Engineer: The target is a DUF1667 domain-containing protein from Faecalibacterium: MERYRVVRIEEQMYGCEELPEGAEVCCDVTIEAADGIRKTLSCPDAELTRQGIDEGDTVLWDGTALRKA

The starting nanobody is: QLQLVESGGGLVQPGGSLRLSCEASGFIDGIDASYWYRQAPGKQRELVAFIKDDGTIRYADSVKGRFTISRDNAKNTVYLQMNSLRPEDTAIYYCAKLVALGNYGLKYWGKGTPVTVSS

This is the structural model for those sequences.
Amino acid sequence: MERYRVVRIEEQMYGCEELPEGAEVCCDVTIEAADGIRKTLSCPDAELTRQGIDEGDTVLWDGTALRKA
Amino acid sequence: QLQLVESGGGLVQPGGSLRLSCEASGFIDGIDASYWYRQAPGKQRELVAFIKDDGTIRYADSVKGRFTISRDNAKNTVYLQMNSLRPEDTAIYYCAKLVALGNYGLKYWGKGTPVTVSS
Repeated sequence: MERYRVVRIEEQMYGCEELPEGAEVCCDVTIEAADGIRKTLSCPDAELTRQGIDEGDTVLWDGTALRKA
Repeated sequence: QLQLVESGGGLVQPGGSLRLSCEASGFIDGIDASYWYRQAPGKQRELVAFIKDDGTIRYADSVKGRFTISRDNAKNTVYLQMNSLRPEDTAIYYCAKLVALGNYGLKYWGKGTPVTVSS
């Protein structure tokens, strides 16, 4: 499980339309490892809120789940 | 692990057409959606079109009727047919693909292909 810093959180844009039927509100979360490699995750907004994850935070990513460190 | 390579960009006159391709390689199982984005100089990146695994397609209002997204699963390629091009379509076009990972997704990005629409 690697440690990452949250560089940016952006709301996903679907053009001028509302989210597709049944879709959750999601954000594109850019995280950065110590070696500078970045990943973009699609993460439900409710999950970011539940964990209190914000830009600048340290997080853990295990390939399937994001957790605040 | 998933690599995306865009091609087909270039210089074209207003009213012209281009077809962009996004070829996926590496681990391509589990792709839920494919996207085309564009970013003009000095502007925020914007969604142009997407196609979901279930066949759902959406377009930005600014390109409806002129652009068509399609895919060829045998070639692991997604296309953007751009017709009736205008100078305001000038941008770097990016392919992106979402792989679902439980309640999360990992979004992969291509490097972009430049499109210039000018006389």

All structures and binding effects discussed here are predicted rather than measured.

Numbering sequentially along each chain, what does the binder substitution A33P do in CDR1?

Analyst: It scores above the starting design and becomes the running best. Alanine has no lasting contact, whereas proline rests against target E18. Binder L98 also reaches E18, while binder R58 stops packing against target E17. Proline's rigid ring may help hold this surface in place.

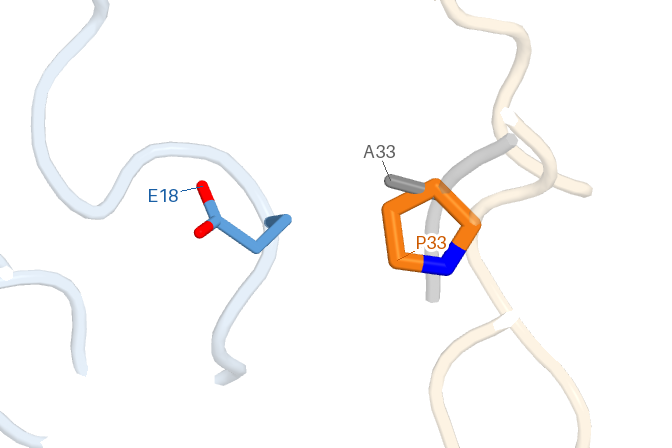
A33P beside target E18, with the old side chain in gray, the new one in orange and the target in blue. The close-ups each come from a single predicted structure, whose polar contacts are dashed; the text counts only contacts that most of the models share.

Engineer: What about L106I in CDR3?

Analyst: It underperforms the running best in silico. Isoleucine keeps leucine's contact with target L41 and adds target W61, but binder P33 and L98 lose target E18, and binder K52 loses its hydrogen bond to the target E17 backbone. Branching closer to the backbone may shift how the binder sits.

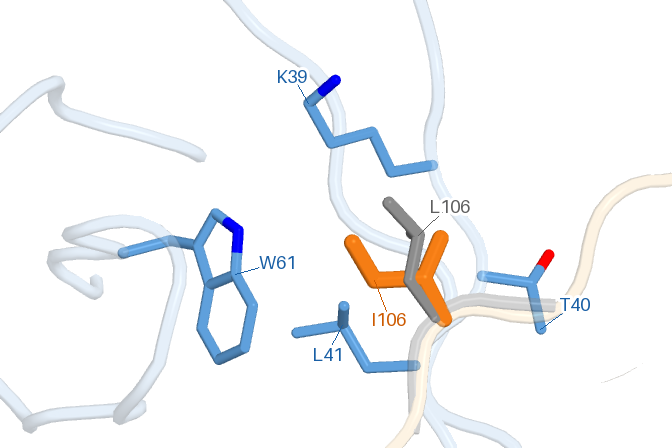
L106I with target K39, T40, L41 and W61.

Engineer: And G105L, next door?

Analyst: That design scores far below the running best. Glycine makes a backbone-to-backbone hydrogen bond with target S42, and with leucine no reliable binding arrangement emerges. Such close pairing may leave no room for a side chain.

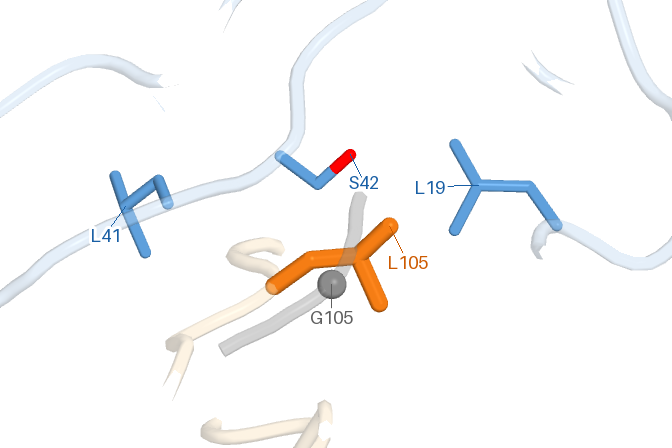
G105L laid onto the earlier design's pose, with target L19, L41 and S42.

Engineer: How does L106D fare?

Analyst: It underperforms by a wide margin in silico. Leucine lies against target L41, while the aspartate design cannot be placed with confidence. A short, charged side chain plausibly gives up that nonpolar contact without reaching a compensating partner.

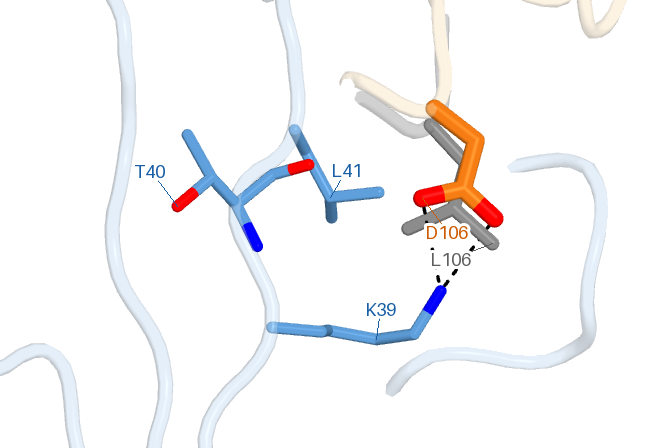
L106D with target K39, T40 and L41.

Engineer: What does G30N do in CDR1?

Analyst: It scores about level with the running best, so glycine stays. Neither residue engages the target consistently. The salt bridge from binder R58 to target E17 disappears, at no evident cost.

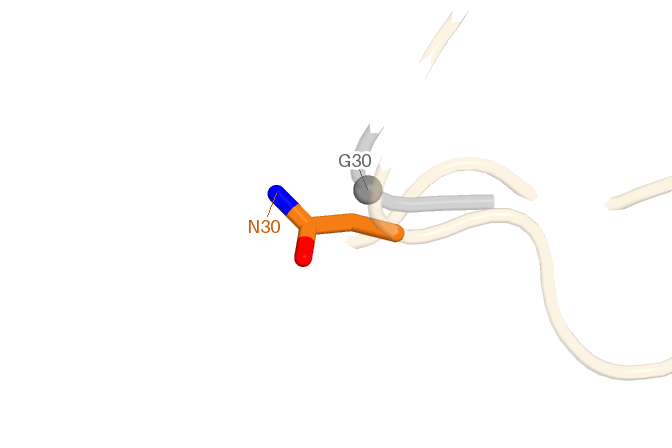
G30N, with no target residue close enough to draw.

Engineer: How about G105Y in CDR3?

Analyst: This one scores far below the running best. Where glycine bonds to the backbone of target S42, tyrosine leaves the whole docking uncertain. Its ring may crowd the pairing, or the loop may need backbone angles that glycine adopts most easily.

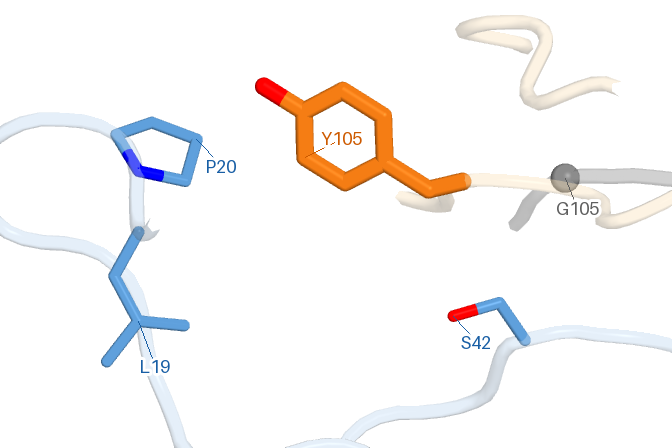
G105Y with target L19, P20 and S42.

Engineer: What happens with F50K in CDR2?

Analyst: It roughly ties the running best and is not kept. Phenylalanine only grazes target E17, while lysine lies against target Y14 and forms salt bridges with target E17 and E18. Binder Y37 gains a hydrogen bond to target Q12 and binder R58 meets Y14, but binder K52 loses its bond to the E17 backbone. The cost of stripping water from the charges may offset the gains.

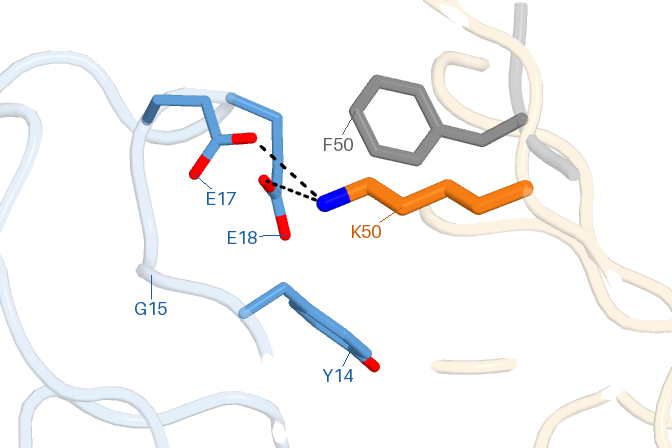
F50K with target Y14, G15, E17 and E18.

Engineer: And F50M?

Analyst: The design scores about the same as the running best, so phenylalanine remains. Flexible methionine gives up the faint touch on target E17 and finds no stable replacement. This position appears to tolerate quite different chemistries.

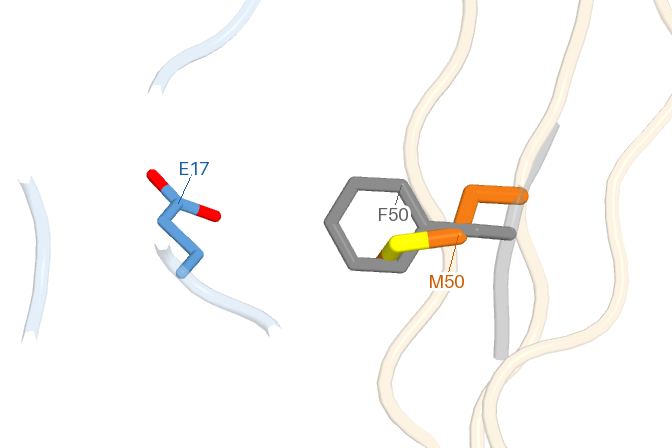
F50M with target E17.

Engineer: What comes of N103I in CDR3?

Analyst: It outperforms the running best in silico and is carried forward with A33P. Asparagine only brushes target L19, S42 and P44, whereas isoleucine settles against target P44 and E47. A nonpolar side chain probably suits the proline ring and the hydrocarbon portion of glutamate better than an amide does.

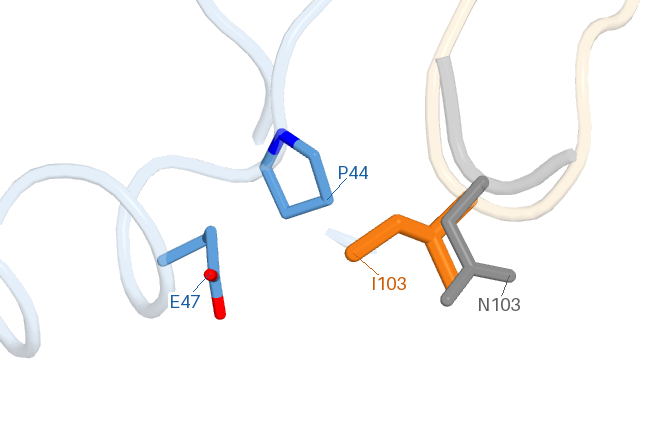
N103I with target P44 and E47.

Engineer: How does L101N do, in the same loop?

Analyst: It scores on a par with the running best, and leucine stays. Leucine's contact with target W61 gives way to a hydrogen bond to the target G63 backbone and packing against target T64. Binder L106 gains packing with target K39, while binder W109 loses its packing with target T40. The exchanges seem to balance.

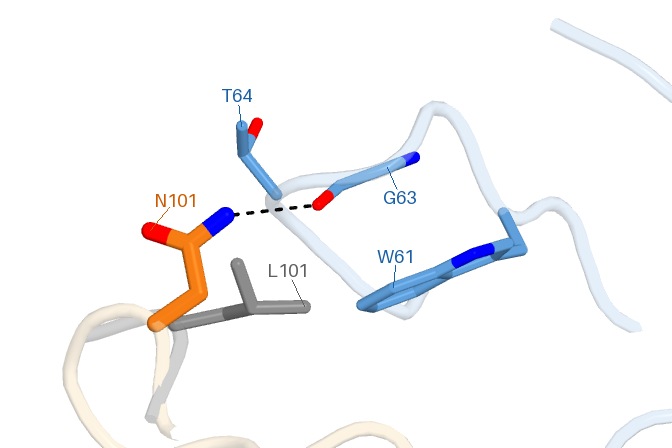
L101N with target W61, G63 and T64.

Engineer: What about L106E?

Analyst: It scores above the running best and joins A33P+N103I. In that background leucine only skims target K39, T40 and L41. Glutamate forms a salt bridge with K39 and leans on L41, and binder Y104 picks up target P44. Being one carbon longer than aspartate may let glutamate reach the lysine while still packing, although the aspartate design also lacks N103I.

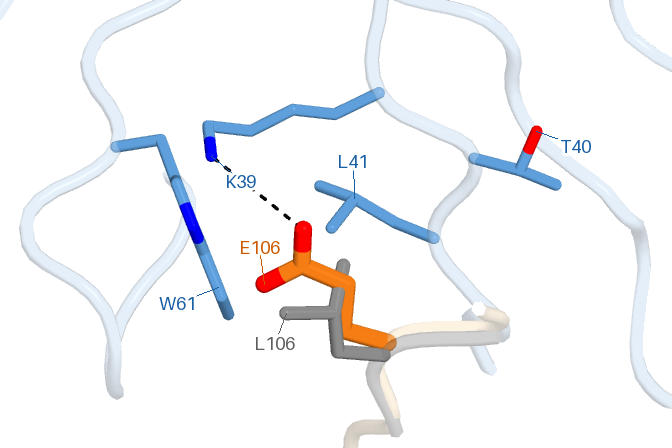
L106E with target K39, T40, L41 and W61.

Engineer: And A100P, earlier in CDR3?

Analyst: The result is essentially unchanged from the running best, so alanine is retained. Neither residue holds a target contact, and binder Y104 loses target P44. Stiffening the loop here brings no apparent benefit.

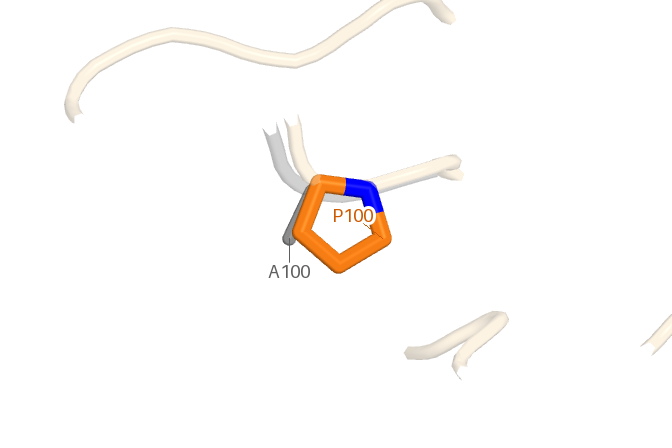
A100P, with no target residue near enough to show.

Engineer: What does K107T do in CDR3?

Analyst: It heavily underperforms the running best in silico. Threonine preserves lysine's backbone hydrogen bond and packing with target T40, but loses the salt bridge to target D28. Binder Y104 also loses target P44, while binder P33 and L98 regain target E18. Since A100P sheds the same P44 contact harmlessly, the missing charge pair is the likelier cause.

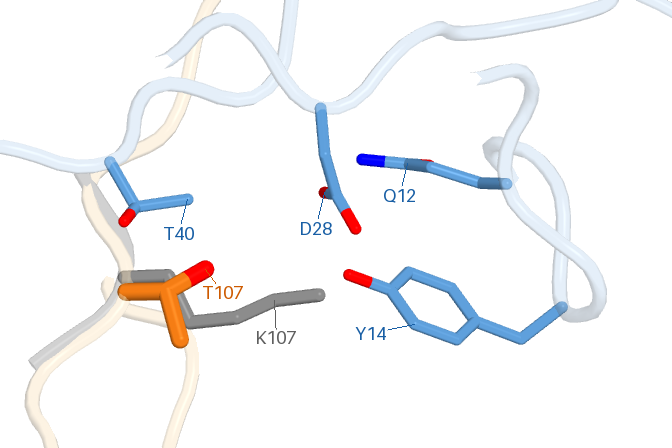
K107T with target Q12, Y14, D28 and T40.

Engineer: How does G105H fare?

Analyst: It scores far below the running best. Glycine's backbone pairing with target S42 gives way to a complex too uncertain to interpret. Histidine can form hydrogen bonds, but its ring presumably fits no better than tyrosine's.

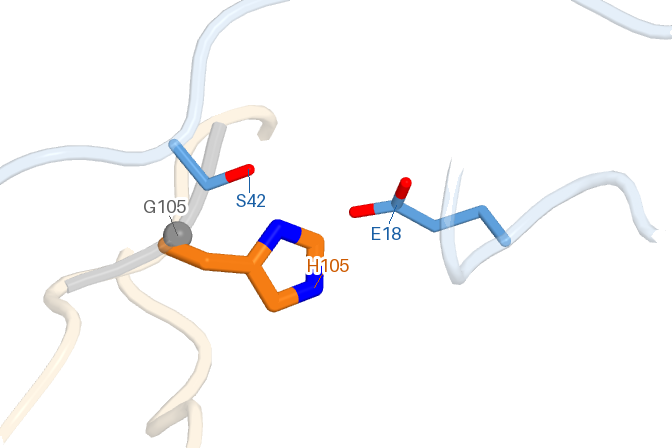
G105H with target E18 and S42.

Engineer: What about G105P?

Analyst: In silico, it underperforms the running best severely, with no dependable placement on the target. Proline restricts the backbone and lacks an amide hydrogen, either of which could disrupt the pairing that glycine makes with target S42.

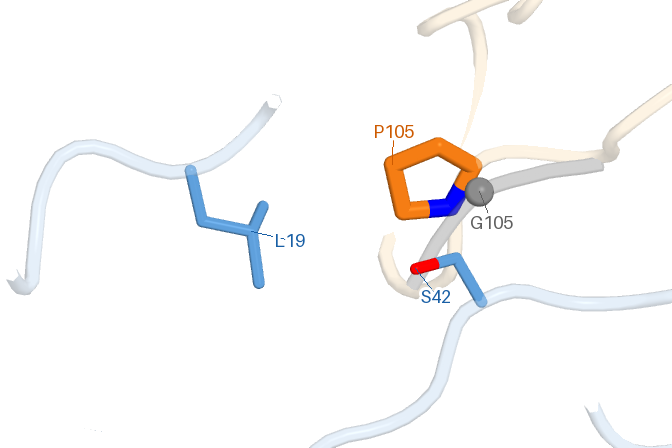
G105P with target L19 and S42.

Engineer: And G105L on the current running best?

Analyst: Again it scores far below, and glycine stays. No trustworthy arrangement replaces the one in which glycine bonds to target S42. Adding N103I+L106E evidently does not make leucine acceptable here.

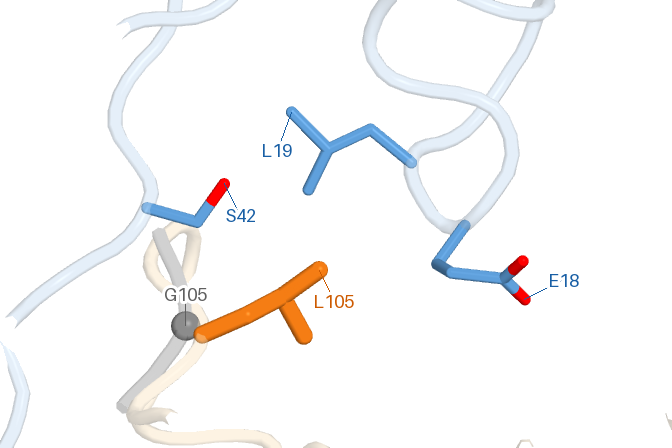
G105L with target E18, L19 and S42.

Engineer: Which design is best overall?

Analyst: A33P+N103I+L106E, which scores far above the start, with moderate confidence in its predicted interface. Its sequence is: QLQLVESGGGLVQPGGSLRLSCEASGFIDGIDPSYWYRQAPGKQRELVAFIKDDGTIRYADSVKGRFTISRDNAKNTVYLQMNSLRPEDTAIYYCAKLVALGIYGEKYWGKGTPVTVSS

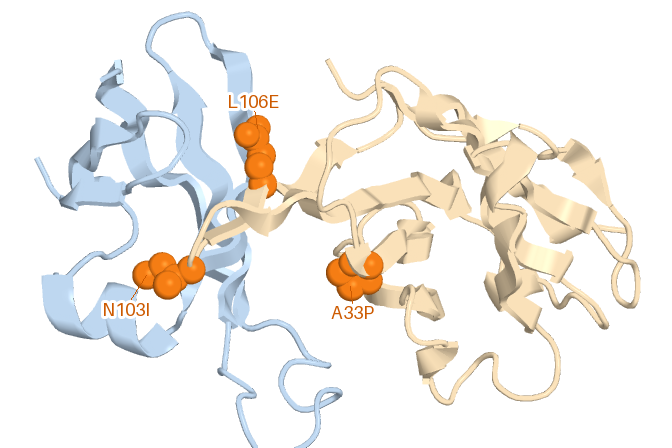
The whole final complex, with the target in pale blue, the binder in pale orange and the side chains of A33P+N103I+L106E as orange spheres.

Engineer: What does this target want from a binder?

Analyst: The predictions favor a CDR3 that runs along a target strand, with backbone hydrogen bonds from binder G105 to target S42 and from binder K107 to target T40. Complementary charges support that pairing: binder K107 meets target D28, and binder E106 meets target K39 while resting on target L41.

They also favor a nonpolar side chain at binder 103, beside target E47, and proline at binder 33, although its target E18 contact does not persist in the final model. Binder Y104 spreads its aromatic ring across target C43, P44, E47, W61, T64, A65 and L66, but no substitution tests it. Around this core, binder L47 and F50 touch target Y14, binder L101 touches target W61, and binder R58 and W109 hydrogen-bond to target E17 and T40, respectively.

The substitutions at binder 30, 50, 100 and 101 make little predicted difference, even when they add contacts. The predictions argue against replacing glycine at 105, trading lysine for threonine at 107, or placing isoleucine or the short aspartate at 106.